# Editing a minibinder against a DUF4625 domain protein

A methionine sits between a phenylalanine and a pair of glutamates on a strand of the target, a DUF4625 domain-containing protein from Crocinitomicaceae. A 63-residue minibinder was modelled against this strand and the nearby loops. All structures and binding outcomes here are computer predictions, with no measurement behind them.

Target sequence: MKNIFMFATIALLSTSIVSCNKDKENPTIVVSTPENHTTFKWGEEVHVEATFTDDTELKSYKVFVGDADGNHNHDIGFMEEGTTTETSYEFHEHFMIPDSVASMAYIYFEVTDAEEKTTTEQVMIHFEE

Starting binder: QLSREQRRLRQRLQMRQELQRLLQEQRQRLQQGQGQAQQQGRRRVRYYYDAFEQRWYPVYYPQ

Backbone model:
């Protein structure tokens, strides 16, 4: 009868191994440019520079321009997605401000690590003639 | 002097023309095998909006 008890003990140890990944920190987003609330003129080029980091491994990112509700801005028409397996990724892009946009928009940043943890950031920008 | 509506139409036409150019360049890269990085799971994609079709179009770049 001891063999049955030992077998049941092994099965319990197997089930206790399954469930928990120890959480690492969420990925980090640091936006270098633009500063929050920067004002641009119509016809100006906006440069976007950010660093994405994760203590384990990145997986993917998405960066786009939208309104306060997260709807994409179709007059600016900027959206980029990418994949990376690095612990650090430097994002560099640019877009033009058309002549008749709304008076403001957000640049949204979404970063997902290999453990499927997601971090978001946003930067508000303003536009004038 | 263009009106606001005429300027917006011009900007949408300019974006469409640029998108068509980028898509043509992408087709040429795929014919040369330069687009295969997407098939290997390492890809960067920038989307452009066509206001006339009301669609986003992907343009693929290497990392």
């Amino acid at each position: 009868m001891k063999n049955i008890f030992m077998f049941a003990t092994i099965a319990l140890l197997s089930t206790s191994i399954v469930s928990c990944n120890k959480d690492k920190e969420n990925p980090t987003i640091v936006v270098s440019t633009p500063e929050n609330h920067t004002t641009f003129k119509w016809g100006e080029e906006v440069h976007v520079e950010a660093t994405f980091t994760d203590d384990t491994e990145l997986k993917s990112y998405k960066v786009f321009v939208g309104d306060a509700d997260g709807n994409h801005n179709h007059d600016i028409g900027f959206m980029e997605e990418g994949t990376t397996t690095e612990t650090s990724y430097e994002f560099h892009e640019h877009f033009m401000i058309p002549d008749s946009v709304a008076s403001m928009a957000y640049i949204y940043f979404e970063v997902t690590d290999a453990e499927e943890k997601t971090t978001t950031e946003q930067v508000m920008i303003h536009f004038e003639e | 002097q263009l009106s606001r509506e005429q300027r917006r139409l011009r900007q949408r036409l300019q974006m469409r023309q640029e998108l068509q150019r980028l898509l043509q360049e992408q087709r040429q890269r795929l014919q040369q095998g330069q687009g295969q990085a997407q098939q290997q799971g390492r890809r960067r994609v920038r989307y452009y909006y066509d206001a006339f079709e009301q669609r986003w179009y992907p343009v693929y770049y290497p990392q």

At the start, the binder's first strand paired with the target's backbone at M79, E81 and T83. Its first helix reached target D75 and the loop around D99, and W56 of its second strand lay near target H74. Each trial was built on, and compared with, the best design so far, called the baseline. Edited residues always belong to the binder.

## Trial 1: R44H and V45H

R44H and V45H, in the first strand, had a strongly negative predicted effect. R44 had formed salt bridges with target E80 and E93, whereas H44 leaned on target Y61 and hydrogen-bonded to it. H45 kept the backbone pairing with target E81 and added contacts there, but the binder shifted and its R46 lost the salt bridge to target E93. Mostly neutral histidine may be a poor substitute for arginine beside these glutamates, though the edits were not separated.

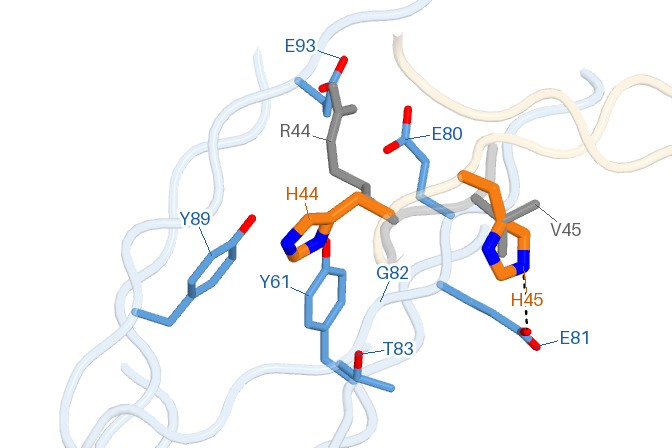
R44H and V45H near target Y61, E80, E81 and E93, with old side chains in gray, new ones in orange and target residues in blue. Each close-up shows one of several predicted models, with close polar atoms joined by dashes; the discussion ignores those that don't recur across predictions.

## Trial 2: Y47V

Y47V, further along that strand, was expected to hurt binding badly. Y47 had paired with the backbone of target M79, rested against M79 and E81, and hydrogen-bonded to E81. The valine variant could not be placed reliably, so its contacts are unknown. Valine probably lacks the reach to cover this surface.

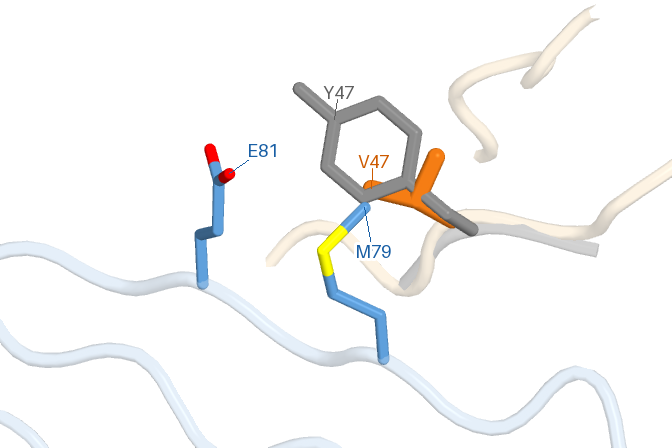
Y47V beside target M79 and E81.

## Trial 3: R10Y and G41Y

Together, R10Y in the helix and G41Y in a loop left predicted binding about the same. Y10 gave up the arginine's salt bridge with target D99, and Y41 only grazed target T83, where the glycine backbone had made a hydrogen bond. Neither original contact appeared essential, and the baseline stood.

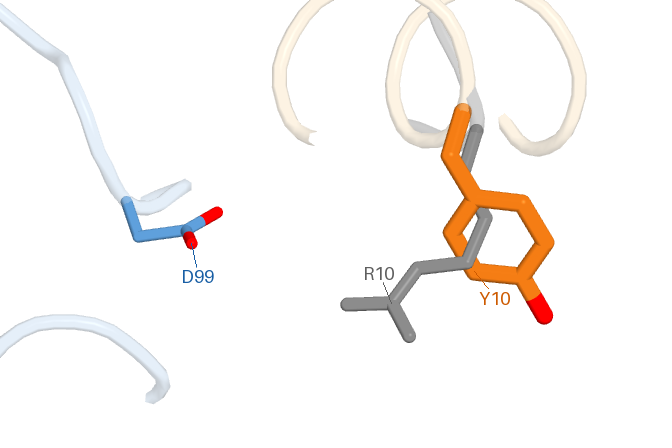
R10Y and target D99.

## Trial 4: R10K and Y47T

The predicted effect of R10K with Y47T was strongly negative. K10 lost the salt bridge to target D99. T47 still paired with and touched target M79, but no longer reached E81. Elsewhere the helix gained contacts, while binder R44, Y49 and W56 lost some. Given the earlier results at both positions, removing the tyrosine is the likelier cause.

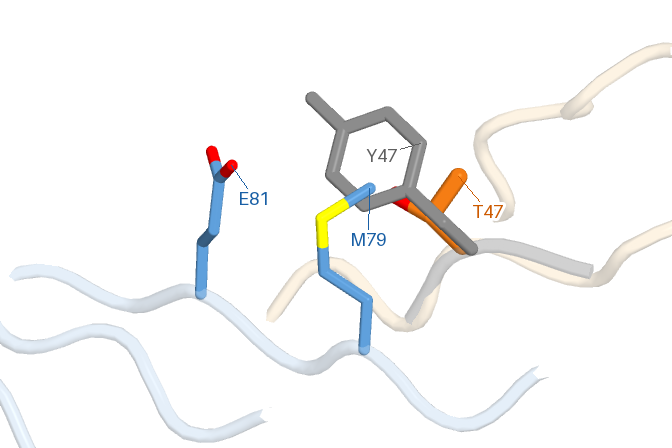
Y47T beside target M79 and E81.

## Trial 5: W56Y

W56Y, in the second strand, was expected to hurt. Tryptophan had spread across target H72, H74, G77, F78 and M79. Tyrosine covered only H74 and M79, and although it hydrogen-bonded to target H74, binder Y49 stopped doing so. The smaller ring seems too narrow for this patch.

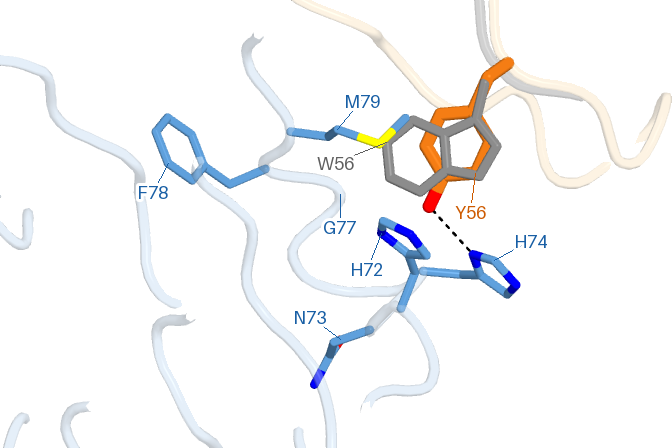
W56Y among target H72, H74, G77, F78 and M79.

## Trial 6: S3T and R43Y

S3T near the N-terminus and R43Y in the first strand had a positive predicted effect, and both entered the baseline. Position 3 made no lasting target contact before or after. Y43 kept the arginine's backbone hydrogen bonds to target T83 and added packing along E81, G82 and T83. Glycine's lack of a side chain plausibly leaves room for a flat ring there. The gain came although binder R10 lost its salt bridge to target D99 and binder Q63 its hydrogen bond to target Y89.

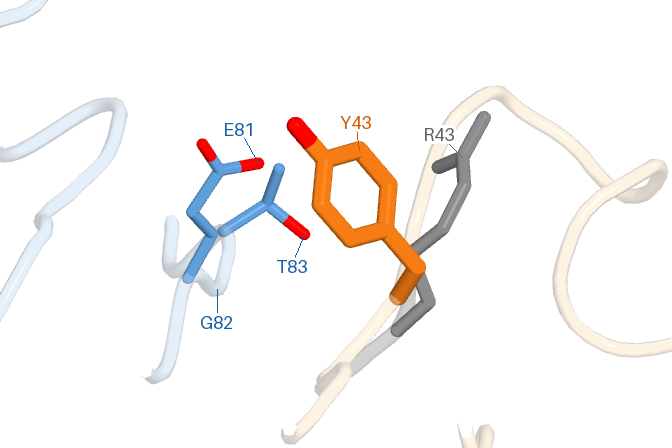
R43Y alongside target E81, G82 and T83.

## Trial 7: Q11I and G41N

Combining Q11I in the helix with G41N in the loop was expected to hurt. Q11 had lain against target P98 and D99 and hydrogen-bonded to D99, while I11 retained only the P98 contact. N41 made a backbone hydrogen bond to target T83, which glycine had just brushed in this baseline. The loss of polar contacts at position 11 may explain the result, but neither edit was tested alone.

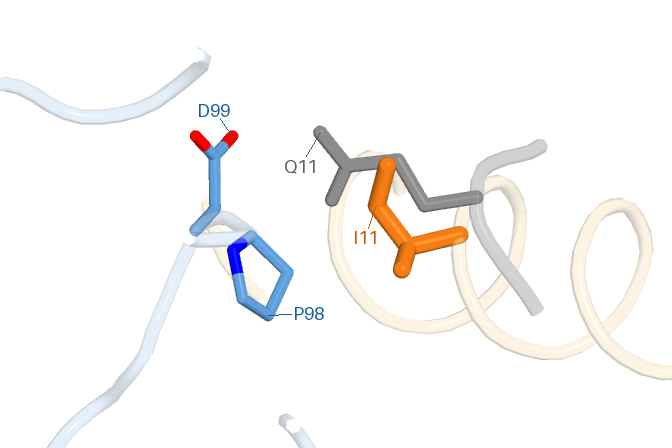
Q11I next to target P98 and D99.

## Trial 8: W56S

For W56S, the predicted effect was negative. The tryptophan's packing against target H72, H74, G77 and M79 shrank to a faint touch on H74, and binder Y49 again lost its hydrogen bond there. As with tyrosine, the result suggests that this patch favors a broad ring.

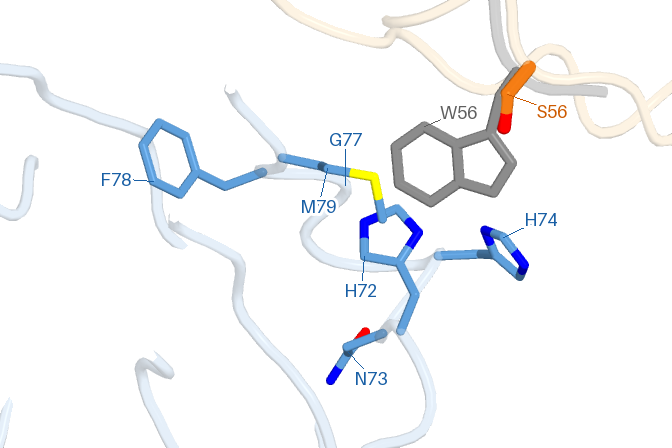
W56S among target H72, H74, G77, F78 and M79.

## Trial 9: R42K

The loop edit R42K was predicted to be neutral and was not kept. Arginine and lysine both merely skimmed target T83, so the swap preserved the charge and had little contact to disturb.

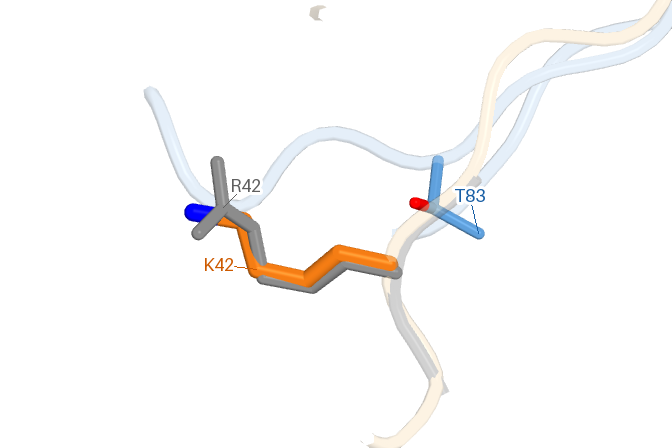
R42K near target T83.

## Trial 10: V45I

V45I made no appreciable difference to predicted binding, and valine stayed. Both residues paired with the backbone of target E81 and nestled against it. Each is nonpolar and beta-branched, a shape that suits strands, and the extra carbon apparently added nothing.

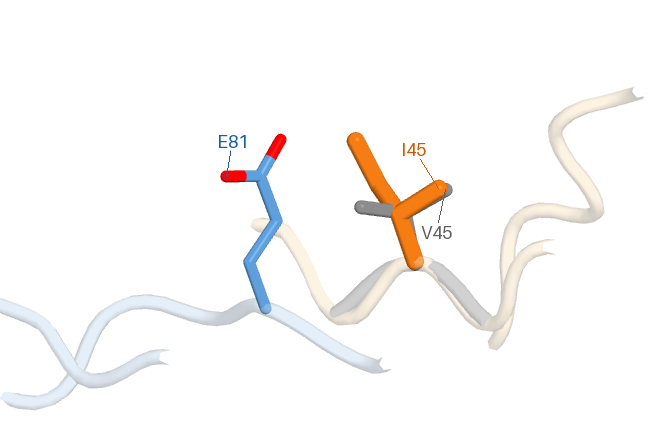
V45I beside target E81.

## Trial 11: V45N

V45N was expected to hurt. Asparagine preserved the backbone pairing with target E81 but lost the packing that valine and isoleucine had supplied. Its lower preference for strands may also have contributed.

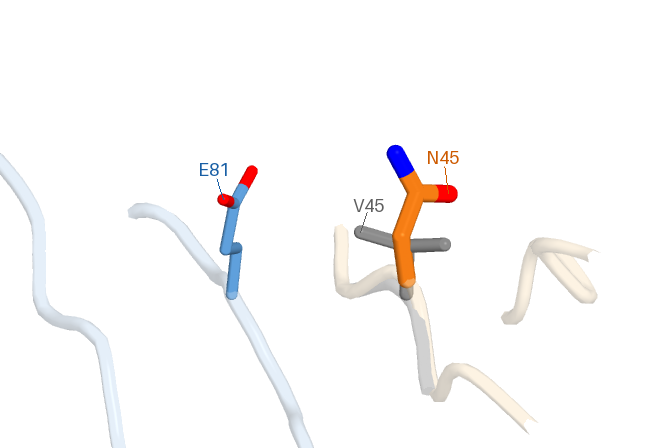
V45N beside target E81.

## Trial 12: Y43R

Y43R, which restored the original arginine while keeping T3, had a negative predicted effect. Tyrosine's packing along target E81 to T83 and its backbone hydrogen bonds gave way to glancing contact with G82 and T83. Because this edit isolated position 43, it supports the tyrosine as the source of the gain in trial 6.

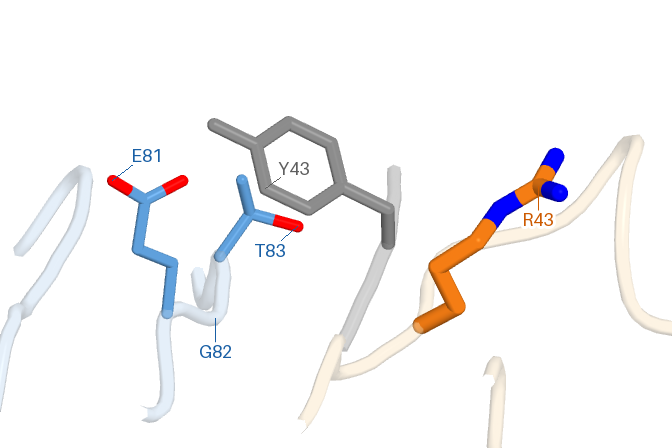
Y43R alongside target E81, G82 and T83.

## Trial 13: Y49Q

In the first strand, Y49Q was expected to hurt. Like tyrosine, glutamine touched target H74 and hydrogen-bonded to it. Binder R46 gained packing with target E80, and binder R7 lost packing with target D99. These contacts do not clearly explain the outcome.

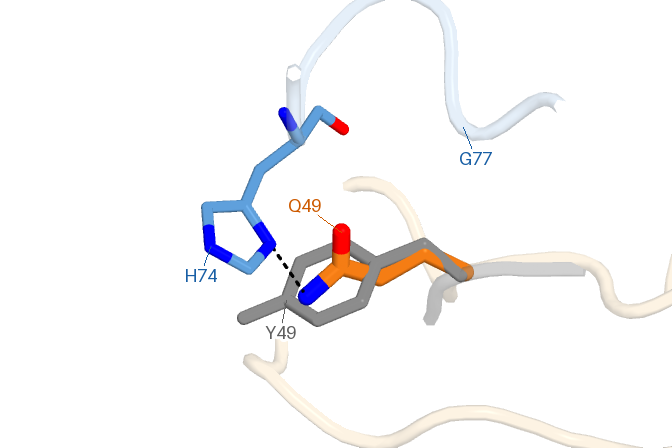
Y49Q near target H74 and G77.

## Trial 14: R4K and R7A

The helix edits R4K and R7A had a negative predicted effect. K4 stayed against target W42, as arginine had, and added a salt bridge to target E129. A7 lost the packing and salt bridge with target D99, and binder Q11 lost a hydrogen bond to the same aspartate. A looser hold on D99 is a plausible cause, although R4K cannot be ruled out.

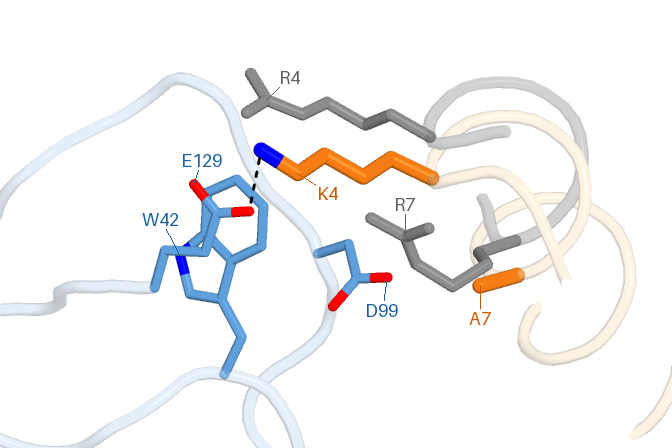
R4K and R7A with target W42, D99 and E129.

## Trial 15: Y43E and R46N

Y43E with R46N, both in the first strand, was expected to hurt greatly. In the baseline, Y43 had covered target E81 to T83, while R46 had rested on target F78, formed a salt bridge with E93 and hydrogen-bonded to the backbone of H94. No dependable arrangement emerged for the variant. Adding a negative charge and removing a positive one probably suits this acidic surface poorly, but each edit's share is unknown.

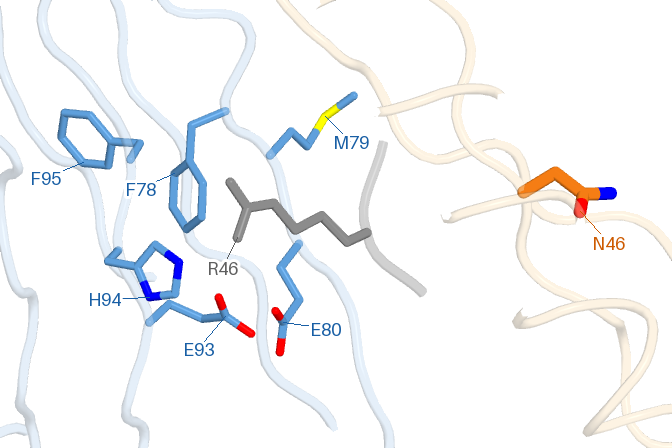
R46N, with the variant superimposed on the baseline's pose, near target F78, E80, E93 and H94.

## Trial 16: Q11N

Q11N, in the helix, was expected to help, and it was carried forward. Asparagine gave up glutamine's packing against target P98 and D99 and its bond to the D99 backbone, but hydrogen-bonded to both D99 and S100. Binder R4 gained a hydrogen bond to the backbone of target V101, and binder R7 gained contacts with target W42 and the D99 backbone. Unlike isoleucine, the shorter amide could still form hydrogen bonds, and it may have let the helix settle closer to the loop.

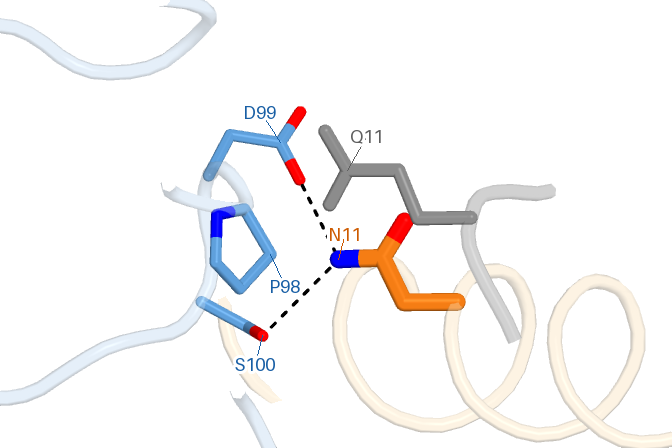
Q11N next to target P98, D99 and S100.

## The final design: S3T, Q11N and R43Y

The best design came from trial 16 and carried S3T, Q11N and R43Y. It was predicted to bind better than the starting design, and its interface was modelled with confidence.

Final binder: QLTREQRRLRNRLQMRQELQRLLQEQRQRLQQGQGQAQQQGRYRVRYYYDAFEQRWYPVYYPQ

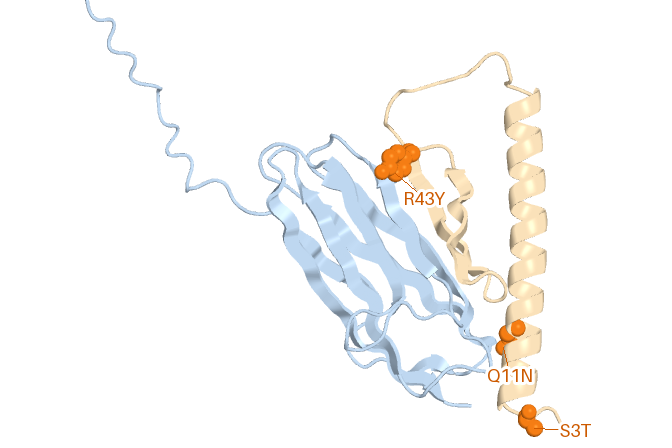
The final complex, with the target in pale blue, the binder in pale orange and the side chains changed by S3T, Q11N and R43Y as orange spheres.

## What this target wants from a binder

The predictions favor a binder strand that pairs with target M79, E81 and T83 and also covers them with side chains. That means tyrosine at binder positions 43 and 47, with valine or isoleucine at 45. Arginines at binder 44 and 46 complement target E80 and E93, although they were changed only alongside other edits. Around target H74, the preferred binder residues were tryptophan at 56 and tyrosine at 49.

On the binder's helix, the predictions favor polar contacts with the target's D99 loop, from asparagine at 11 and probably arginine at 7. Binder positions 10, 41 and 42 appeared more tolerant.

They argue against shrinking the aromatic side chains at binder 43, 47, 49 and 56 or replacing their rings, against asparagine at 45, and probably against removing positive charge opposite the target's glutamates. Several variants kept their backbone pairing and still lost predicted binding, so pairing alone appears insufficient at this site.